Side-chain preferences of an antibody Fv against a bacterial XRE family regulator

The surface covered by the binder comprised the end of one helix, a short loop, the helix that follows, and a phenylalanine from further along the chain. It belonged to a bacterial XRE family transcriptional regulator, and the binder was an antibody Fv. All structures were modelled, so every effect on binding is a prediction rather than a measurement.

Target sequence: MNSEQRLRIIEEKLGATGMTINVWAKNAELDHRIVEDLIAGKLRGTHGIALNARKKMEEFFGPIFEP

Starting Fv: VH: EVQLVESGGGLVQPGGSLRLSCAASGFTLSLIQMHWVRQAPGKGLEWVASILAIGGFISYADSVKGRFTISADTSKNTAYLQMNSLRAEDTAVYYCARADNGKPPGSGFAYWGQGTLVTVSS VL: DIQMTQSPSSLSASVGDRVTITCRASQSISNYLAWYQQKPGKAPKLLIYSASTLQSGVPSRFSGSRSGTDFTLTISSLQPEDFATYYCQQLNDVPYTFGQGTKVEIK

Numbering is sequential along each chain, with no antibody scheme applied. Binder residues are labelled heavy or light, and all others belong to the target.

In the starting model, heavy I32, Q33 and L52 gathered around target T17, while heavy P105 lay against E11, L14 and G15 of the same helix. Heavy F57 rested on target M19, W24, N27 and F60. The light chain covered target T20, N22, V23 and K26, mainly through CDR-L3. Each variant was made from the best design to that point, called the current lead, and compared with it.

1. Against the starting design, heavy L31E with heavy K103G likely won on binding, and the variant became the current lead. Heavy position 31 in CDR-H1 only grazed target A16 and T17 before and after, as position 103 in CDR-H3 did target G15. The contacts therefore did not explain the gain. Removing an exposed leucine or making the Fv less positive may have helped, but neither swap was tested alone.

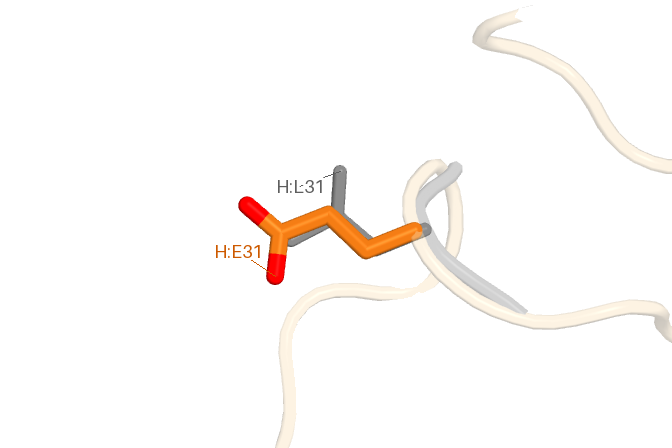
Heavy L31E, with no target residue near enough to draw; in the close-ups, old side chains are gray, new ones orange and target residues blue. Only one of the repeated predictions is pictured each time, with dashes for its possible hydrogen bonds; some don't hold up in repeat predictions, and the text doesn't count them.

2. Should the binder carry heavy I58F, its affinity was predicted to hold roughly steady, and the lead was kept. Isoleucine and phenylalanine at this CDR-H2 position both made only faint contact with target N27. The starting hydrogen bond here had come from the backbone, so the side chain probably mattered little.

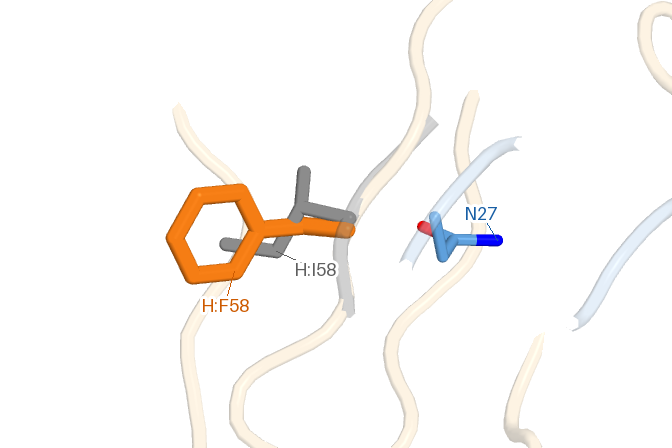
Heavy I58F beside target N27.

3. The combination of heavy E31M, light L91H and light N92H appeared detrimental to predicted binding. Light N92 had hydrogen-bonded to target T20 through its backbone and also to N22, whereas the histidine bonded to both through its backbone. The other swapped residues stayed marginal, and new hydrogen bonds from heavy S59 to target N27 and light D93 to N22 did not compensate. Asparagine may fit this polar spot better, although the loss could equally reflect the removal of heavy E31.

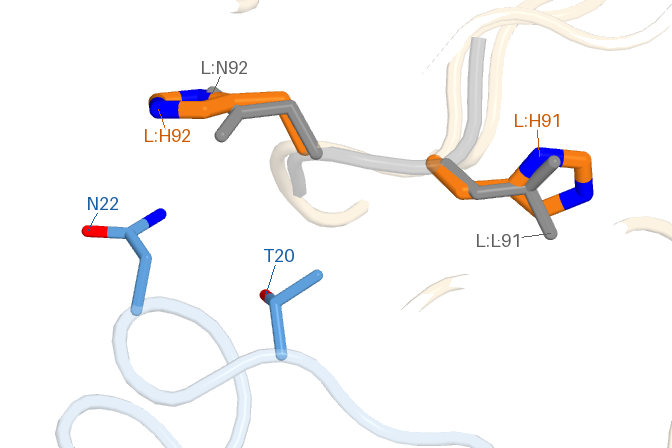
Light N92H and L91H with target T20 and N22.

4. With heavy F57W and heavy S59K in place, modelled binding fell sharply. The tryptophan met the same target residues as the phenylalanine: M19, W24, N27 and F60. The lysine, replacing a serine that brushed N27, lay against target K26 and brought like charges together. Heavy P105 also lost its packing with target G15, and light V94 with V23. Either the larger ring or charge repulsion could have unsettled the fit.

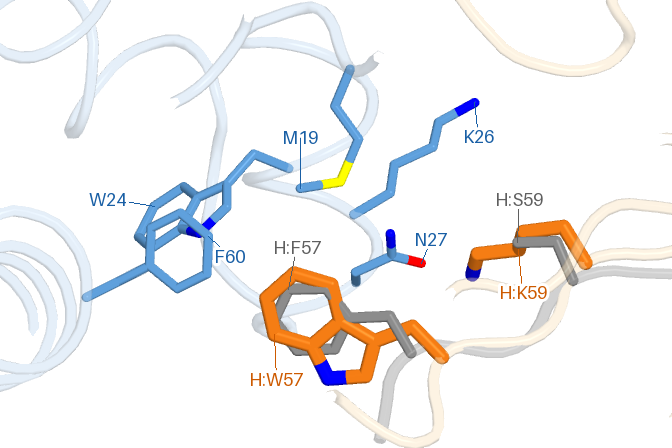
Heavy F57W and S59K among target M19, W24, K26, N27 and F60.

5. Predicted affinity for the variant with heavy P104R and heavy G106Q went down steeply. Position 104 remained at the fringe of target G15, but the glutamine did not retain the glycine's slight contact with target G18, M19 and T20. Proline restricts a backbone and glycine permits unusual turns, so replacing both may have reshaped CDR-H3.

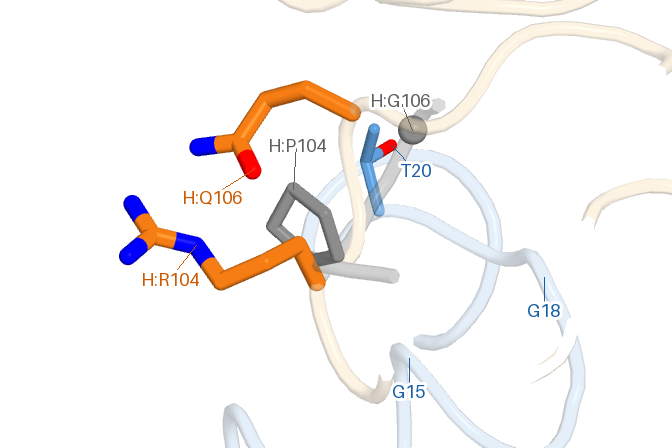
Heavy G106Q and P104R near target G15, G18 and T20.

6. Binding under heavy G106F alone was predicted to be severely impaired. The ring settled against target M19 and T20, where glycine had only skimmed the loop, but neighbouring heavy P105 lost its hold on target L14 and G15. A side chain here seemed to displace CDR-H3 from the helix, at a cost the new contacts could not repay.

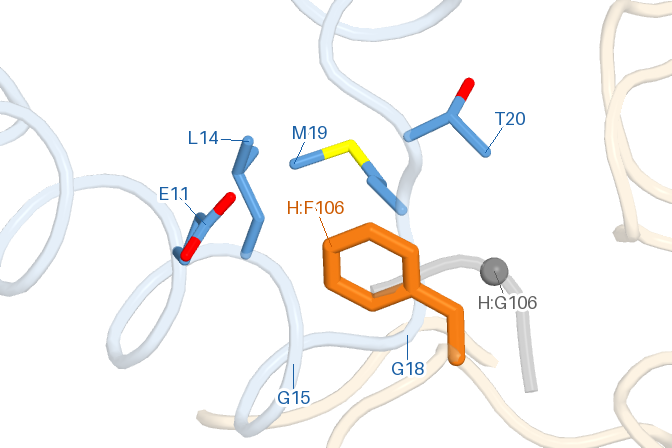
Heavy G106F with target E11, L14, G15, G18, M19 and T20.

7. Against the current lead, light D93G likely lost on binding. The aspartate had formed a salt bridge with target K26, whereas glycine merely brushed V23. Adjacent light V94 also gave up its packing against V23 and its backbone hydrogen bond to K26. The swap thus removed a charge pair and may also have loosened CDR-L3.

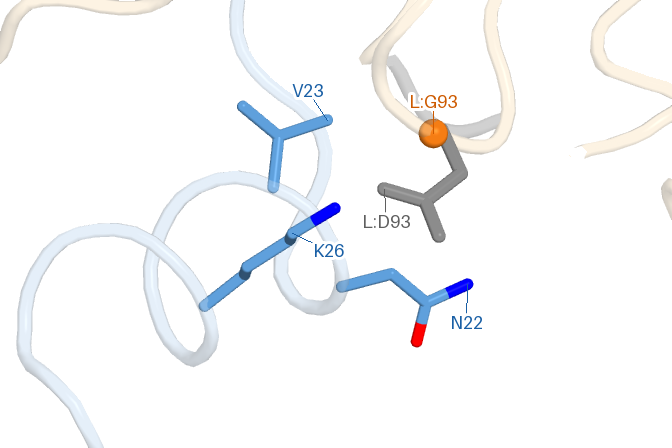
Light D93G near target N22, V23 and K26.

8. Were the binder to carry light L91Y, its affinity would be expected to stay about level, so the swap was not retained. Leucine had grazed target T20, and tyrosine grazed both T20 and V23. Backbone hydrogen bonds appeared from heavy G102 to target G15 and heavy G106 to M19, along with a bond from heavy S59 to N27, while heavy P105 drew away from G15. Extra hydrogen bonds did not by themselves make a better design.

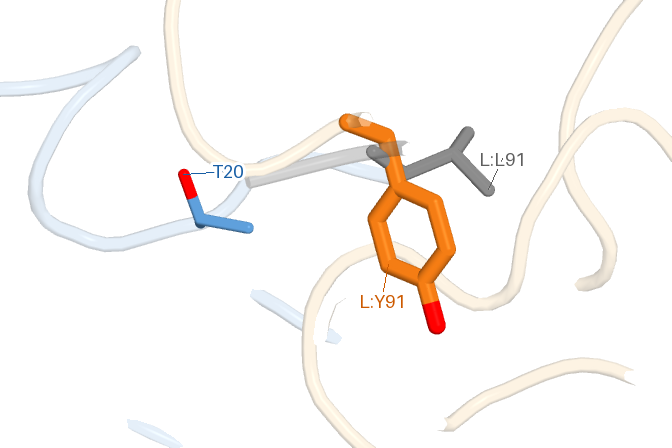
Light L91Y beside target T20.

9. Together, heavy L52D, light Y32F and light L91T appeared highly detrimental to predicted binding. The variant could not be placed reliably on the target, leaving its contacts unknown. In the lead, heavy L52 had rested against target T17 and M19, light Y32 had lain against T20, and light L91 had been peripheral. Putting a charge against a largely nonpolar patch was a plausible cause, though it was not isolated.

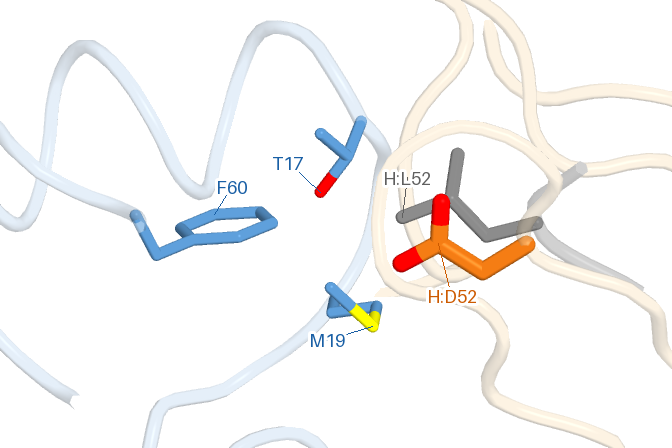
Heavy L52D, superimposed on the earlier design's pose, with target T17, M19 and F60.

10. With heavy F57Q, P105L and G106F in place, computed binding fell greatly, and no dependable binding arrangement emerged. The swaps removed the ring that had met target M19, W24, N27 and F60, and the proline that had met E11, L14 and G15. Since heavy G106F had been very costly alone, the share of the other two could not be judged.

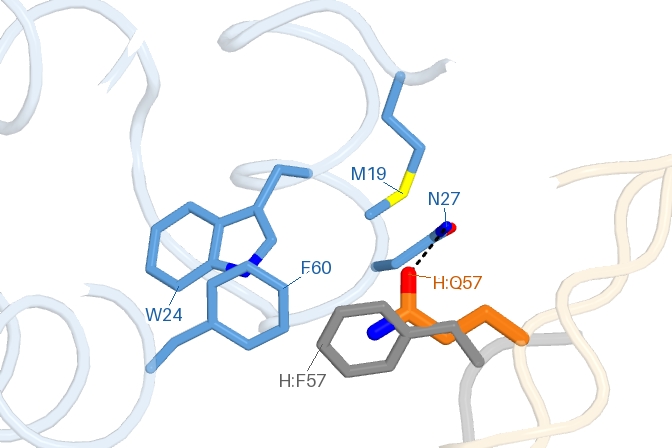
Heavy F57Q with target M19, W24, N27 and F60.

11. Predicted affinity for the variant with heavy N101L and light D93G went down sharply. As in variant 7, the salt bridge to target K26 disappeared and light V94 slipped from V23, although heavy S59 gained a hydrogen bond to N27. Heavy N101 had sat against target A16, which leucine scarcely reached. The loss was larger than with light D93G alone, suggesting that asparagine suited this CDR-H3 position better.

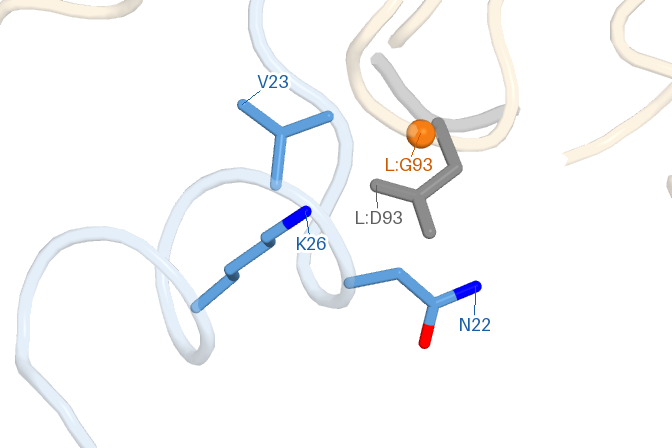
Light D93G with target N22, V23 and K26.

12. Modelled binding under heavy N101D and heavy G106N was greatly impaired, and the placement of the Fv became uncertain. One swap put a charge at the position that had met target A16, and the other added a side chain beside the G18–T20 loop. The result agreed with a need for glycine at heavy 106, without separating the two effects.

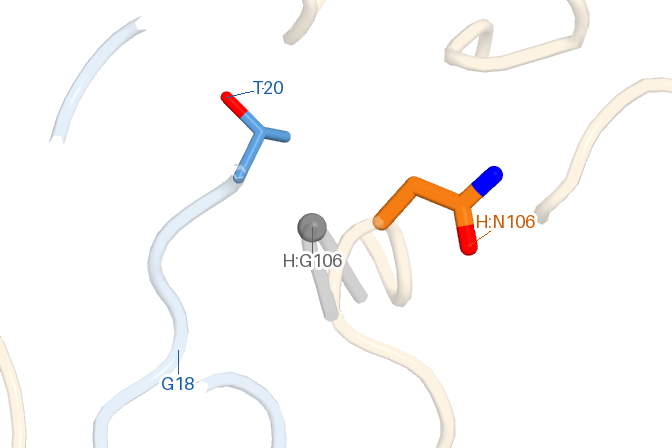
Heavy G106N near target G18 and T20.

13. Against the current lead, heavy I32Y, heavy G106M and light V94D likely lost by a wide margin, and the model offered no trustworthy complex. Heavy I32 had contacted target T17, and light V94 had lain against V23 and K26. Although aspartate might in principle pair with K26, it would be a poor partner for nonpolar V23. The added bulk at either heavy position could also have been responsible.

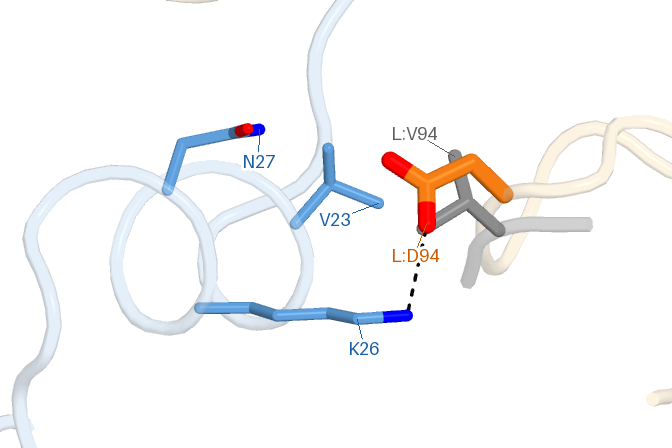
Light V94D near target V23, K26 and N27.

14. Should the binder carry heavy I32F, its affinity was predicted to fall. Isoleucine had fitted against target T17, but the larger phenylalanine only skirted A16 and T17. A rigid ring was apparently hard to accommodate at the end of this helix.

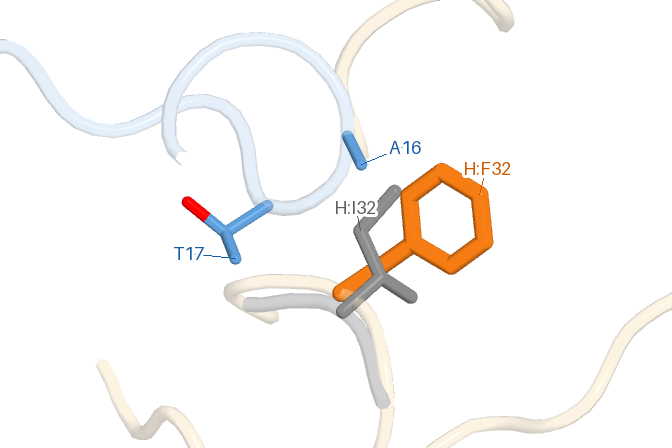
Heavy I32F beside target A16 and T17.

15. Heavy I32S appeared largely inconsequential for predicted binding, and the lead kept its isoleucine. Serine exchanged the packing against target T17 for a hydrogen bond to the backbone of A16. Read with variant 14, this suggested that size mattered more than hydrophobicity here, provided the side chain found a contact.

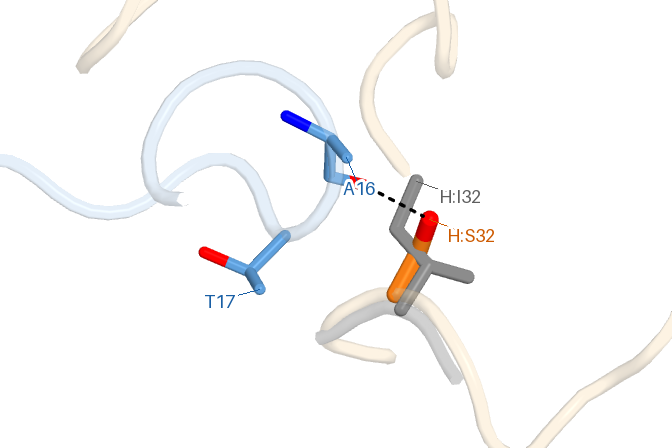
Heavy I32S beside target A16 and T17.

16. With heavy I58S, N101M and P105K in place, predicted binding fell. The lysine formed a salt bridge with target E11 and lay along L14 and T20, but lacked the proline's contact with G15. Methionine touched A16 more weakly than asparagine had, and position 58 stayed marginal. Heavy F57 also reached target A28, and heavy S59 bonded to N27. These gains may have been outweighed by the loss of proline's rigidity or of the fit at heavy 101.

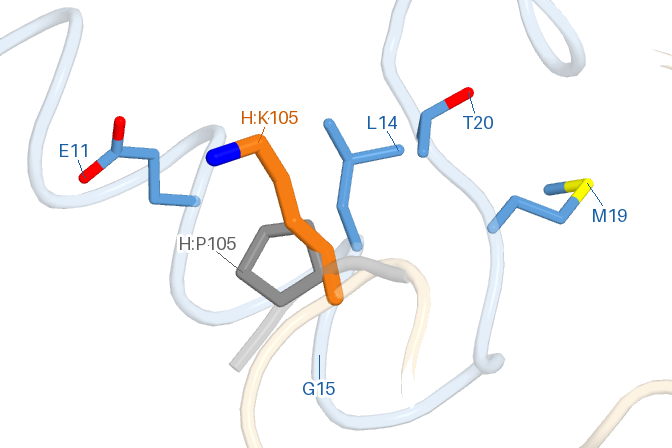
Heavy P105K with target E11, L14, G15, M19 and T20.

17. Predicted affinity for the heavy G55A variant went up, making it the current lead. Glycine at this CDR-H2 position had made no consistent contact, whereas the alanine methyl group met target F60. Nearby heavy F57 gained contact with A28, although heavy P105 lost G15. The small addition probably extended the nonpolar patch without crowding it.

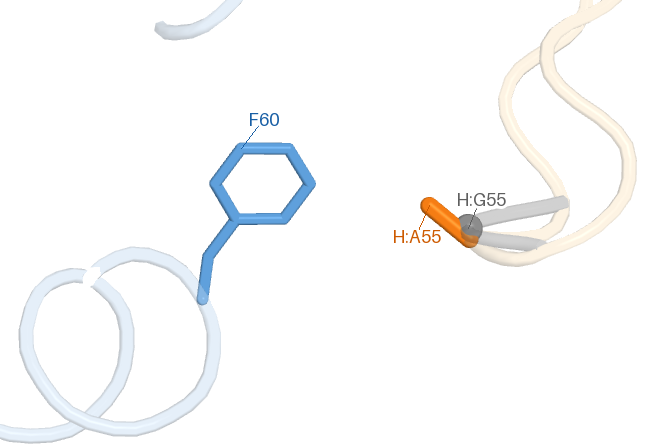
Heavy G55A beside target F60.

18. Binding under heavy Q33L, light L91D and light D93Y was predicted to improve, and all were carried forward. Heavy L33 kept the backbone-to-backbone hydrogen bond with target T17, and light D91 stayed peripheral to T20 and V23. Light Y93 gave up the K26 salt bridge and lay against N22. Light N92 added a hydrogen bond to T20 and packing with N22, while heavy I32 reached G18. Heavy L52 left M19, and the backbone bonds from heavy I58 to N27 and light V94 to K26 were lost. A closer fit around T20 and N22 may explain the gain, but no single swap could be credited. The salt bridge, at least, was dispensable in this setting.

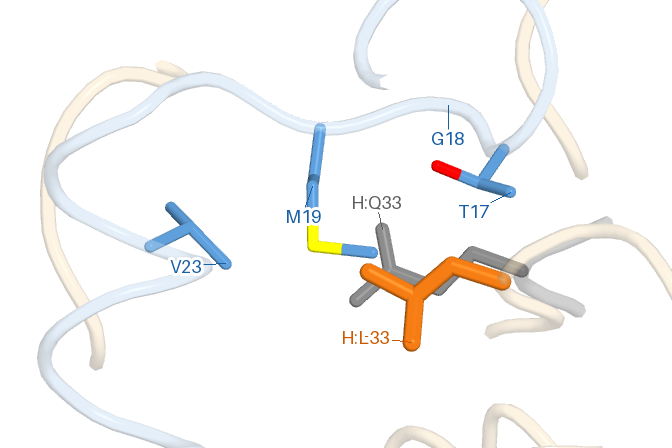
Heavy Q33L with target T17, G18, M19 and V23.

Variant 18 was the best design overall, carrying heavy L31E, Q33L, G55A and K103G with light L91D and D93Y. It was predicted to bind far better than the start, with a confidently modelled interface.

Final Fv: VH: EVQLVESGGGLVQPGGSLRLSCAASGFTLSEILMHWVRQAPGKGLEWVASILAIAGFISYADSVKGRFTISADTSKNTAYLQMNSLRAEDTAVYYCARADNGGPPGSGFAYWGQGTLVTVSS VL: DIQMTQSPSSLSASVGDRVTITCRASQSISNYLAWYQQKPGKAPKLLIYSASTLQSGVPSRFSGSRSGTDFTLTISSLQPEDFATYYCQQDNYVPYTFGQGTKVEIK

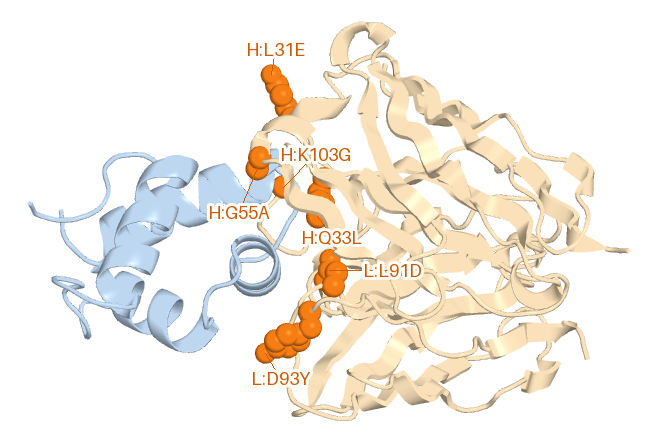
The final complex, with the target pale blue, the binder pale orange and side chains that differ from the start shown as orange spheres.

Taken together, the predictions favored close nonpolar cover of the patch around target M19, W24 and F60, supplied by phenylalanine at heavy 57, alanine at 55 and leucine at 52. At target T17, they favored a backbone hydrogen bond from heavy 33 and a non-aromatic residue, isoleucine or serine, at heavy 32. Along the first helix, the better designs kept heavy N101 against A16 and P105 against E11 and L14, with glycine at heavy 106. On the light chain, they kept Y32 at target T20, hydrogen-bonding N92 at T20 and N22, and V94 and Y96 over V23. Light 93 appeared to need a side chain that engaged the target, either aspartate at K26 or tyrosine at N22, whereas heavy 58 and light 91 tolerated change.

The clearest swaps to avoid were bulk at heavy 106, an aromatic ring at heavy 32 and glycine at light 93. Charges at heavy 52 or light 94, lysine at heavy 59 and replacements of heavy F57 were also disfavored, though only in combination with other swaps. Added contacts were not enough in themselves, and the predictions favored preserving the fit of the loops already on the target.